Fitting an antibody Fv to the photosystem reaction center subunit H from Natrinema

The chemical problem at this site was a mixed surface: a loop rich in acidic and small polar residues, flanked by strands bearing hydrophobic side chains. A binder had to cover the greasy parts while replacing the hydrogen bonds that the polar groups otherwise make with water. The target was photosystem reaction center subunit H from Natrinema, possibly just one domain of it.

Target sequence: MTTVLASTLSDTPVMGSDGTELGTVHNLTMNVETGELRRVLVTPASDDIRGFDRNDDGKIVVPASRMSDLDDYLIVDLTKRESDA

Starting Fv: VH: DVQLQESGPSLVKPSQTLSLTCSVTGDSMTYNAFSWIRKFPGNRLEYMGFVSYSGRTYYNPSLKSRISITRDTSKNQYYLDLNSVTTEDTATYYCANLANGYWGQGTLVTVSA VL: DIVLTQSPATLSVTPGNSVSLSCRASQSVNEGLHWYQQKSHESPRLLIKYASDLESGIPSRFSGSGSGTDFTLSINSVETEDFGMYFCQQDYGLNTTFGGGTKLEIK

All structures and binding effects were computed, not measured. Numbering is sequential along each chain; antibody residues are labelled heavy or light, and unlabelled ones belong to the target. Each mutant was made from, and compared with, the best design so far, the incumbent.

1. Heavy Y53S removed a CDR-H2 ring that lay against target E21. Predicted affinity hardly moved, and the starting design stayed. The serine only grazed E21, and heavy S54 lost its backbone hydrogen bond there, while light E31 reached T79 and light D53 paired with K80. Either the ring contributed little or these changes cancelled.

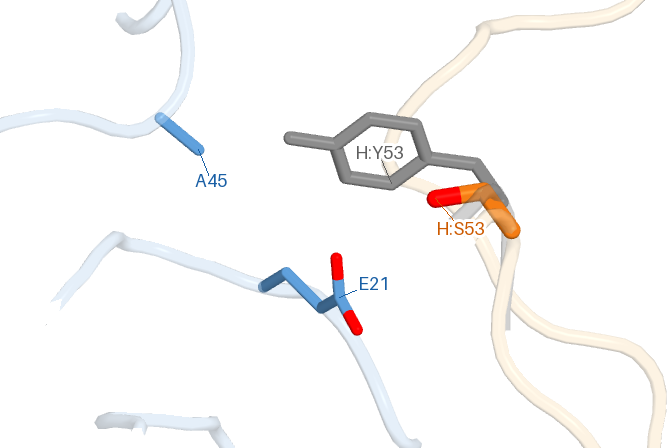
Heavy Y53S near target E21 and A45, with the old side chain gray, the new one orange and target residues blue. In every panel, a dashed line is a polar contact in that particular model; the text goes by what most predictions agree on, which may be fewer bonds.

2. Heavy S52T + light Y92H + light G93T altered a serine hydrogen-bonded to E21, a tyrosine resting on S68 and a glycine skimming S17, S68 and I75. The mutant was predicted to bind about equally well and was not kept. Light H92 and light N30 hydrogen-bonded to D77, but heavy T52 lost the bond to E21, and light T93 made little contact. Gains at one edge may have offset losses at the other.

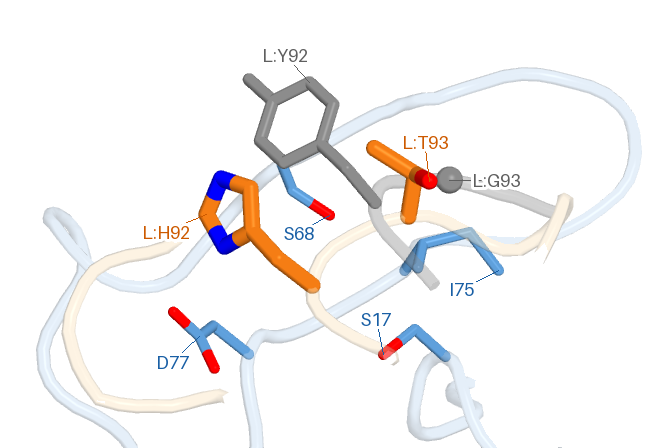
Light Y92H and light G93T with target S17, S68, I75 and D77.

3. Light G93R put a long, basic side chain on that same lightly engaged CDR-L3 glycine. Predicted affinity rose sharply, making this the incumbent. The arginine hydrogen-bonded to the S68 backbone, and light Y92 gained a backbone bond to S17, although heavy Y31 let go of E21 and I49. Arginine probably supplied both reach and a donor for a backbone carbonyl; its charge may also have suited this acidic protein.

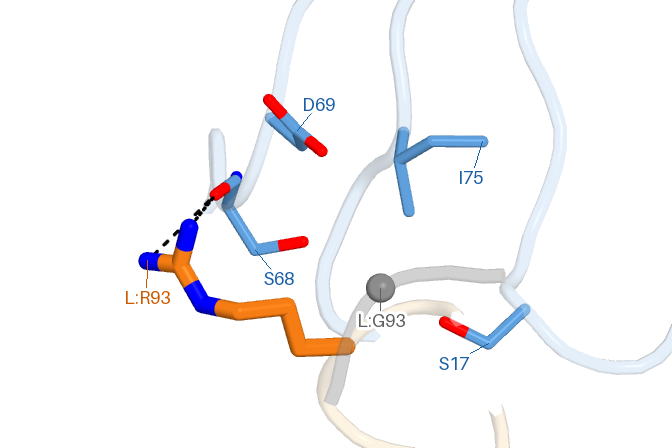
Light G93R with target S17, S68, D69 and I75.

4. Heavy T57W + light L94H changed a threonine with a backbone hydrogen bond to Y73 and a leucine lying across S17 and I75. This pair was predicted to bind far worse and was dropped. No reliable pose emerged, so tryptophan's bulk and histidine's polarity beside I75 remained suspects that could not be separated.

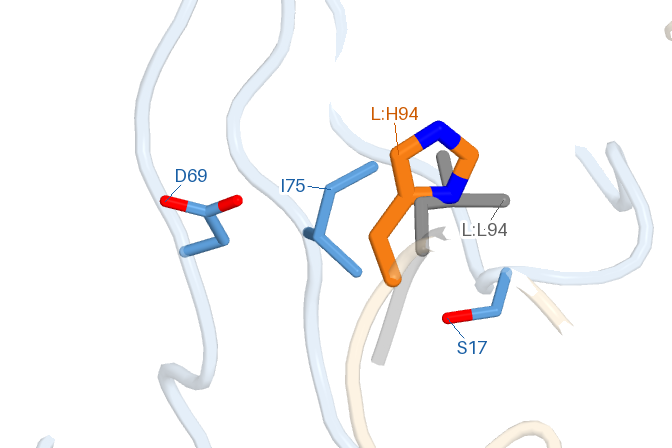
Light L94H, overlaid on the incumbent's pose, with target S17, D69 and I75.

5. Heavy F50L replaced the ring covering M15 and the loop around D18 and G19. Predicted affinity fell steeply, and the incumbent stood. The complex could not be modelled with confidence. Since leucine is also hydrophobic, the likely requirement was phenylalanine's particular shape, a flat face that can lie close against a glycine-containing loop.

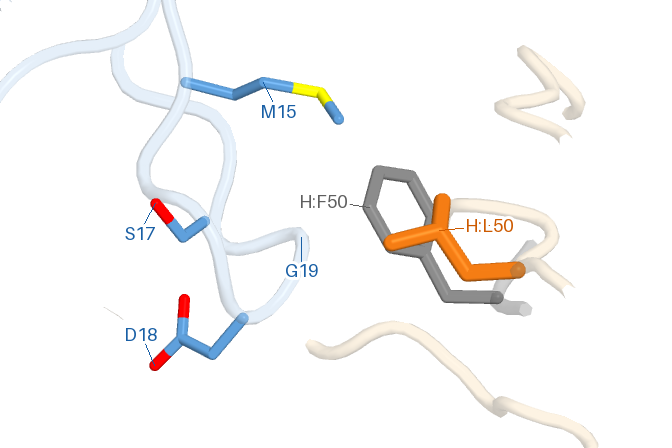
Heavy F50L with target M15, S17, D18 and G19.

6. Heavy S52D + heavy S54K + light L94S changed both serines that hydrogen-bonded to E21, along with the leucine on S17 and I75. The mutant was predicted to bind much worse and was discarded, with no dependable pose. An aspartate beside E21 would be expected to repel it, and serine would cover less of I75, but neither effect was isolated.

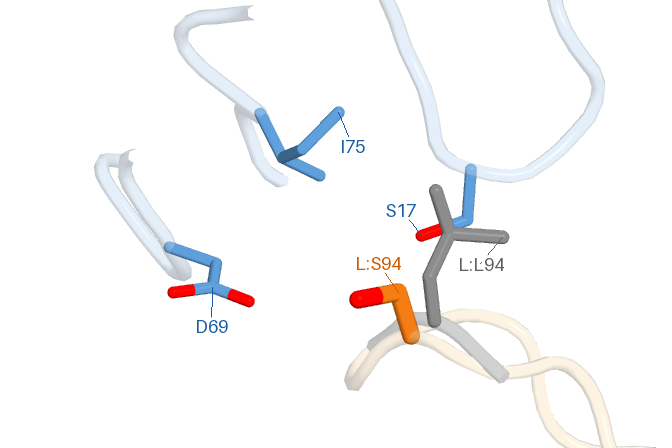
Light L94S, overlaid on the incumbent's pose, with target S17, D69 and I75.

7. Heavy R56Y + light Y50A replaced an arginine that salt-bridged E21 and leaned on P13 and Y73, plus a tyrosine touching L78 and T79. Predicted affinity rose, and both mutations were carried forward. Heavy Y56 spread across P13, M15, E21 and Y73, while light A50 still touched T79. Heavy Y53 and heavy A99 gained backbone hydrogen bonds to E21 and D18, respectively. A ring on this largely hydrophobic patch may have outweighed an exposed salt bridge, though the light mutation could have contributed.

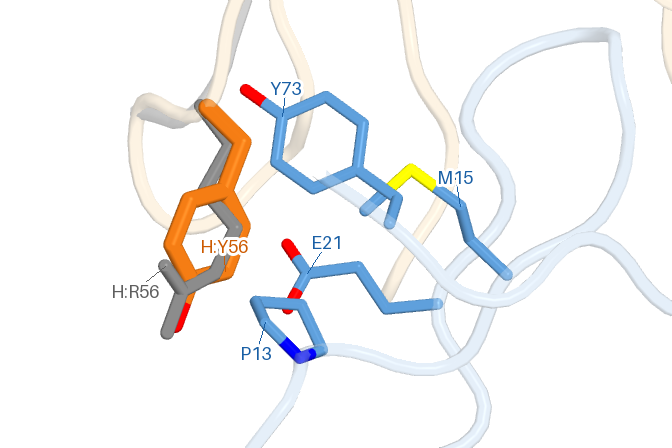
Heavy R56Y with target P13, M15, E21 and Y73.

8. Heavy Y53L + heavy S54H + light T96I changed two residues hydrogen-bonded to E21 and a threonine that just brushed S17. The mutant was predicted to bind better and became the incumbent. Heavy L53 kept its backbone bond, and heavy H54 preserved the serine's bonding while also pressing against E21. Light I96 settled on S17 and D18, and heavy L98 reached D18, although heavy Y31 lost contact with S46. A snugger enclosure of the loop plausibly explained the gain, which belonged to the set as a whole.

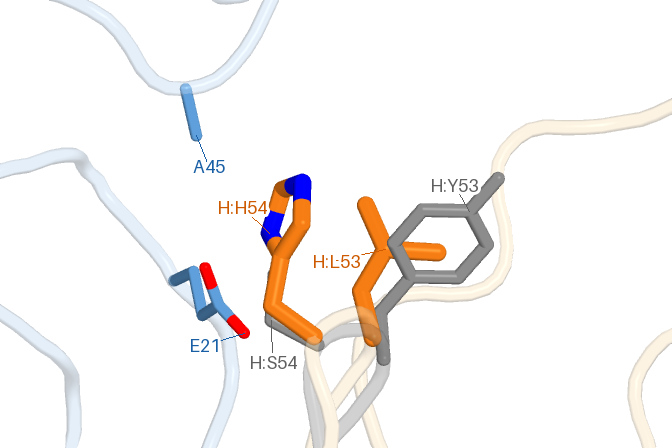
Heavy S54H and heavy Y53L with target E21 and A45.

9. Heavy Y56M exchanged the ring on P13, M15, E21 and Y73 for a flexible chain. Predicted affinity fell, so tyrosine stayed. Methionine touched the same residues; elsewhere, heavy L98 left D18 and light R93 gained a backbone bond to S17. The contacts explained little, but tyrosine's rigid face may have fitted better than a flexible side chain, whether methionine or the earlier arginine.

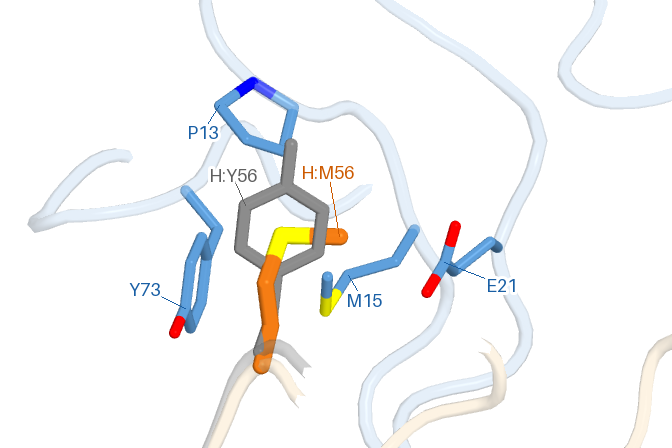
Heavy Y56M with target P13, M15, E21 and Y73.

10. Heavy S35V + heavy T57S + light R93P altered a serine at the fringe of D18, the threonine bonded to Y73 and the arginine holding S68. A large fall in predicted affinity ruled this mutant out, and its pose was uncertain. Proline would remove the arginine's hydrogen bond and constrain CDR-L3, a plausible cause given mutant 3, though the heavy mutations may also have mattered.

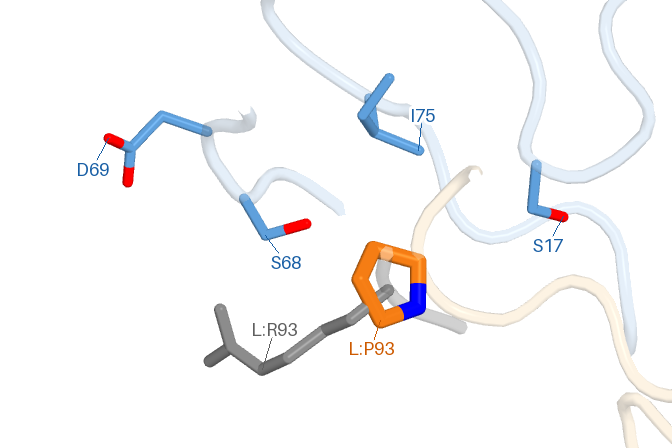
Light R93P with target S17, S68, D69 and I75.

11. Light L94P changed only the leucine on S17 and I75. Predicted affinity was essentially unchanged, and leucine was retained. Proline kept those contacts, and light R93 added a backbone bond to S17. A compact nonpolar side chain apparently sufficed, consistent with the poor showing of the combinations carrying histidine or serine here.

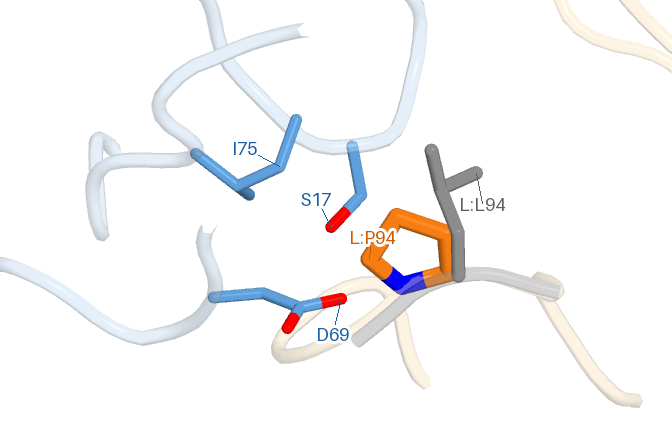
Light L94P with target S17, D69 and I75.

12. Heavy N32D + heavy L53F + light I96D replaced an asparagine that touched T20 and bonded to the E21 backbone, the leucine beside E21, and the isoleucine on S17 and D18. The mutant was predicted to bind worse and was set aside. Heavy D32 kept only a glancing contact with T20, while heavy F53 preserved its backbone bond. Light D96 hydrogen-bonded to S17 but no longer covered D18. Heavy L98 also left D18, and light Y92 lost its bond to S17. Added carboxylates near an acidic loop were the likeliest liability.

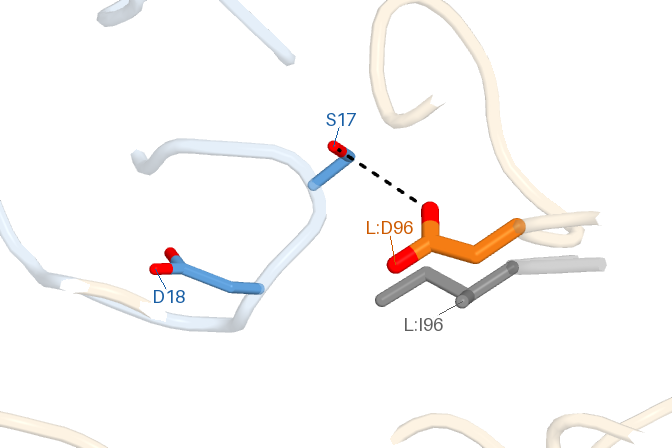
Light I96D with target S17 and D18.

13. Heavy A33N + heavy Y56F + light I96K changed the alanine against G19, the tyrosine over the P13 patch and the isoleucine on S17 and D18. Predicted affinity dropped heavily, leaving the incumbent in place. Without a trustworthy pose, crowding at G19 or burial of the lysine could only be suspected, and the value of the tyrosine hydroxyl remained unknown.

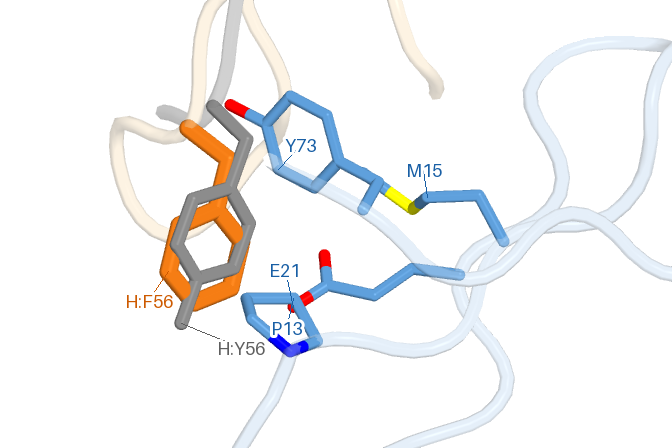
Heavy Y56F with target P13, M15, E21 and Y73.

14. Heavy F50Y + heavy T57D + light Y92R altered the ring on M15, S17, D18 and G19, the threonine bonded to Y73, and a tyrosine with backbone bonds to S17 and S68. The mutant was predicted to bind far worse and was not adopted. Heavy Y50 and light R92 both lost S17, although the latter kept S68 and reached D77; heavy D57 still bonded to Y73. These modest changes did not fully explain so large a fall, but a poorly accommodated hydroxyl or the added acid may have contributed.

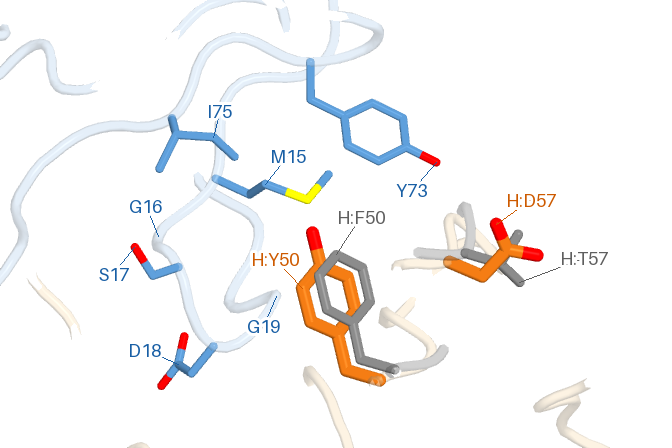
Heavy F50Y and heavy T57D with target M15, the G16 to G19 stretch, Y73 and I75.

15. Heavy A33M + light D91S + light R93L replaced the alanine on G19, an aspartate with a backbone bond to S17, and the arginine on S68. Predicted affinity fell a long way, and the incumbent remained. No convincing pose was found. Methionine may have crowded G19, as suspected for asparagine, and leucine could not reproduce the arginine's side-chain hydrogen bond.

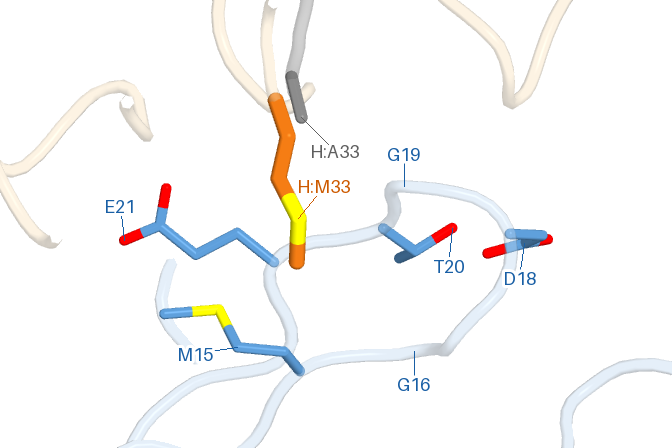
Heavy A33M with target M15, G16, D18, G19, T20 and E21.

The best design was mutant 8, carrying heavy Y53L + S54H + R56Y and light Y50A + G93R + T96I. It was predicted to bind far better than the start, with a moderately confident interface.

Final sequence: VH: DVQLQESGPSLVKPSQTLSLTCSVTGDSMTYNAFSWIRKFPGNRLEYMGFVSLHGYTYYNPSLKSRISITRDTSKNQYYLDLNSVTTEDTATYYCANLANGYWGQGTLVTVSA VL: DIVLTQSPATLSVTPGNSVSLSCRASQSVNEGLHWYQQKSHESPRLLIKAASDLESGIPSRFSGSGSGTDFTLSINSVETEDFGMYFCQQDYRLNITFGGGTKLEIK

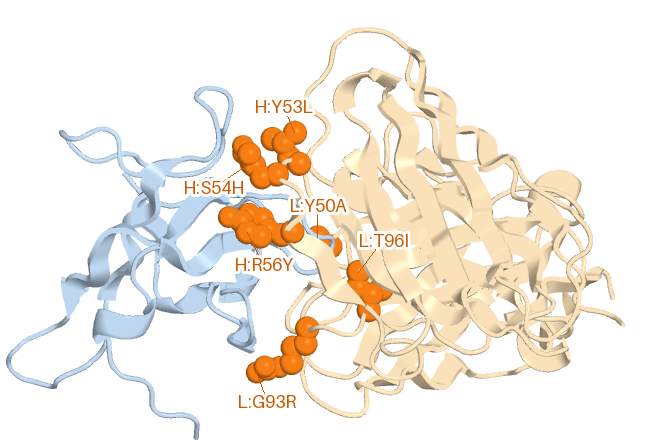
The final complex, with the target pale blue, the binder pale orange and side chains differing from the start as orange spheres.

The predictions favored a binder that enclosed the target's S17 to E21 loop and covered the strands beside it. Single mutations gave the clearest preferences: phenylalanine at heavy 50 over M15 and the loop, tyrosine at heavy 56 on the P13 and Y73 patch, arginine at light 93 reaching S68, and leucine or proline at light 94 against I75.

Combined mutations suggested, less firmly, neutral hydrogen-bonding residues at heavy 32, 52 and 54 around E21, a small residue at heavy 33 against G19, and a nonpolar one at light 96 over S17 and D18. Heavy 53 bonded through its backbone and seemed tolerant. Heavy 57 and light 91 and 92 also made backbone bonds, but no substitution there came with a predicted gain. The changes to avoid were replacing the rings at heavy 50 and 56 with aliphatic chains and, more tentatively, adding acids beside the loop, crowding G19 or giving up the arginine at light 93.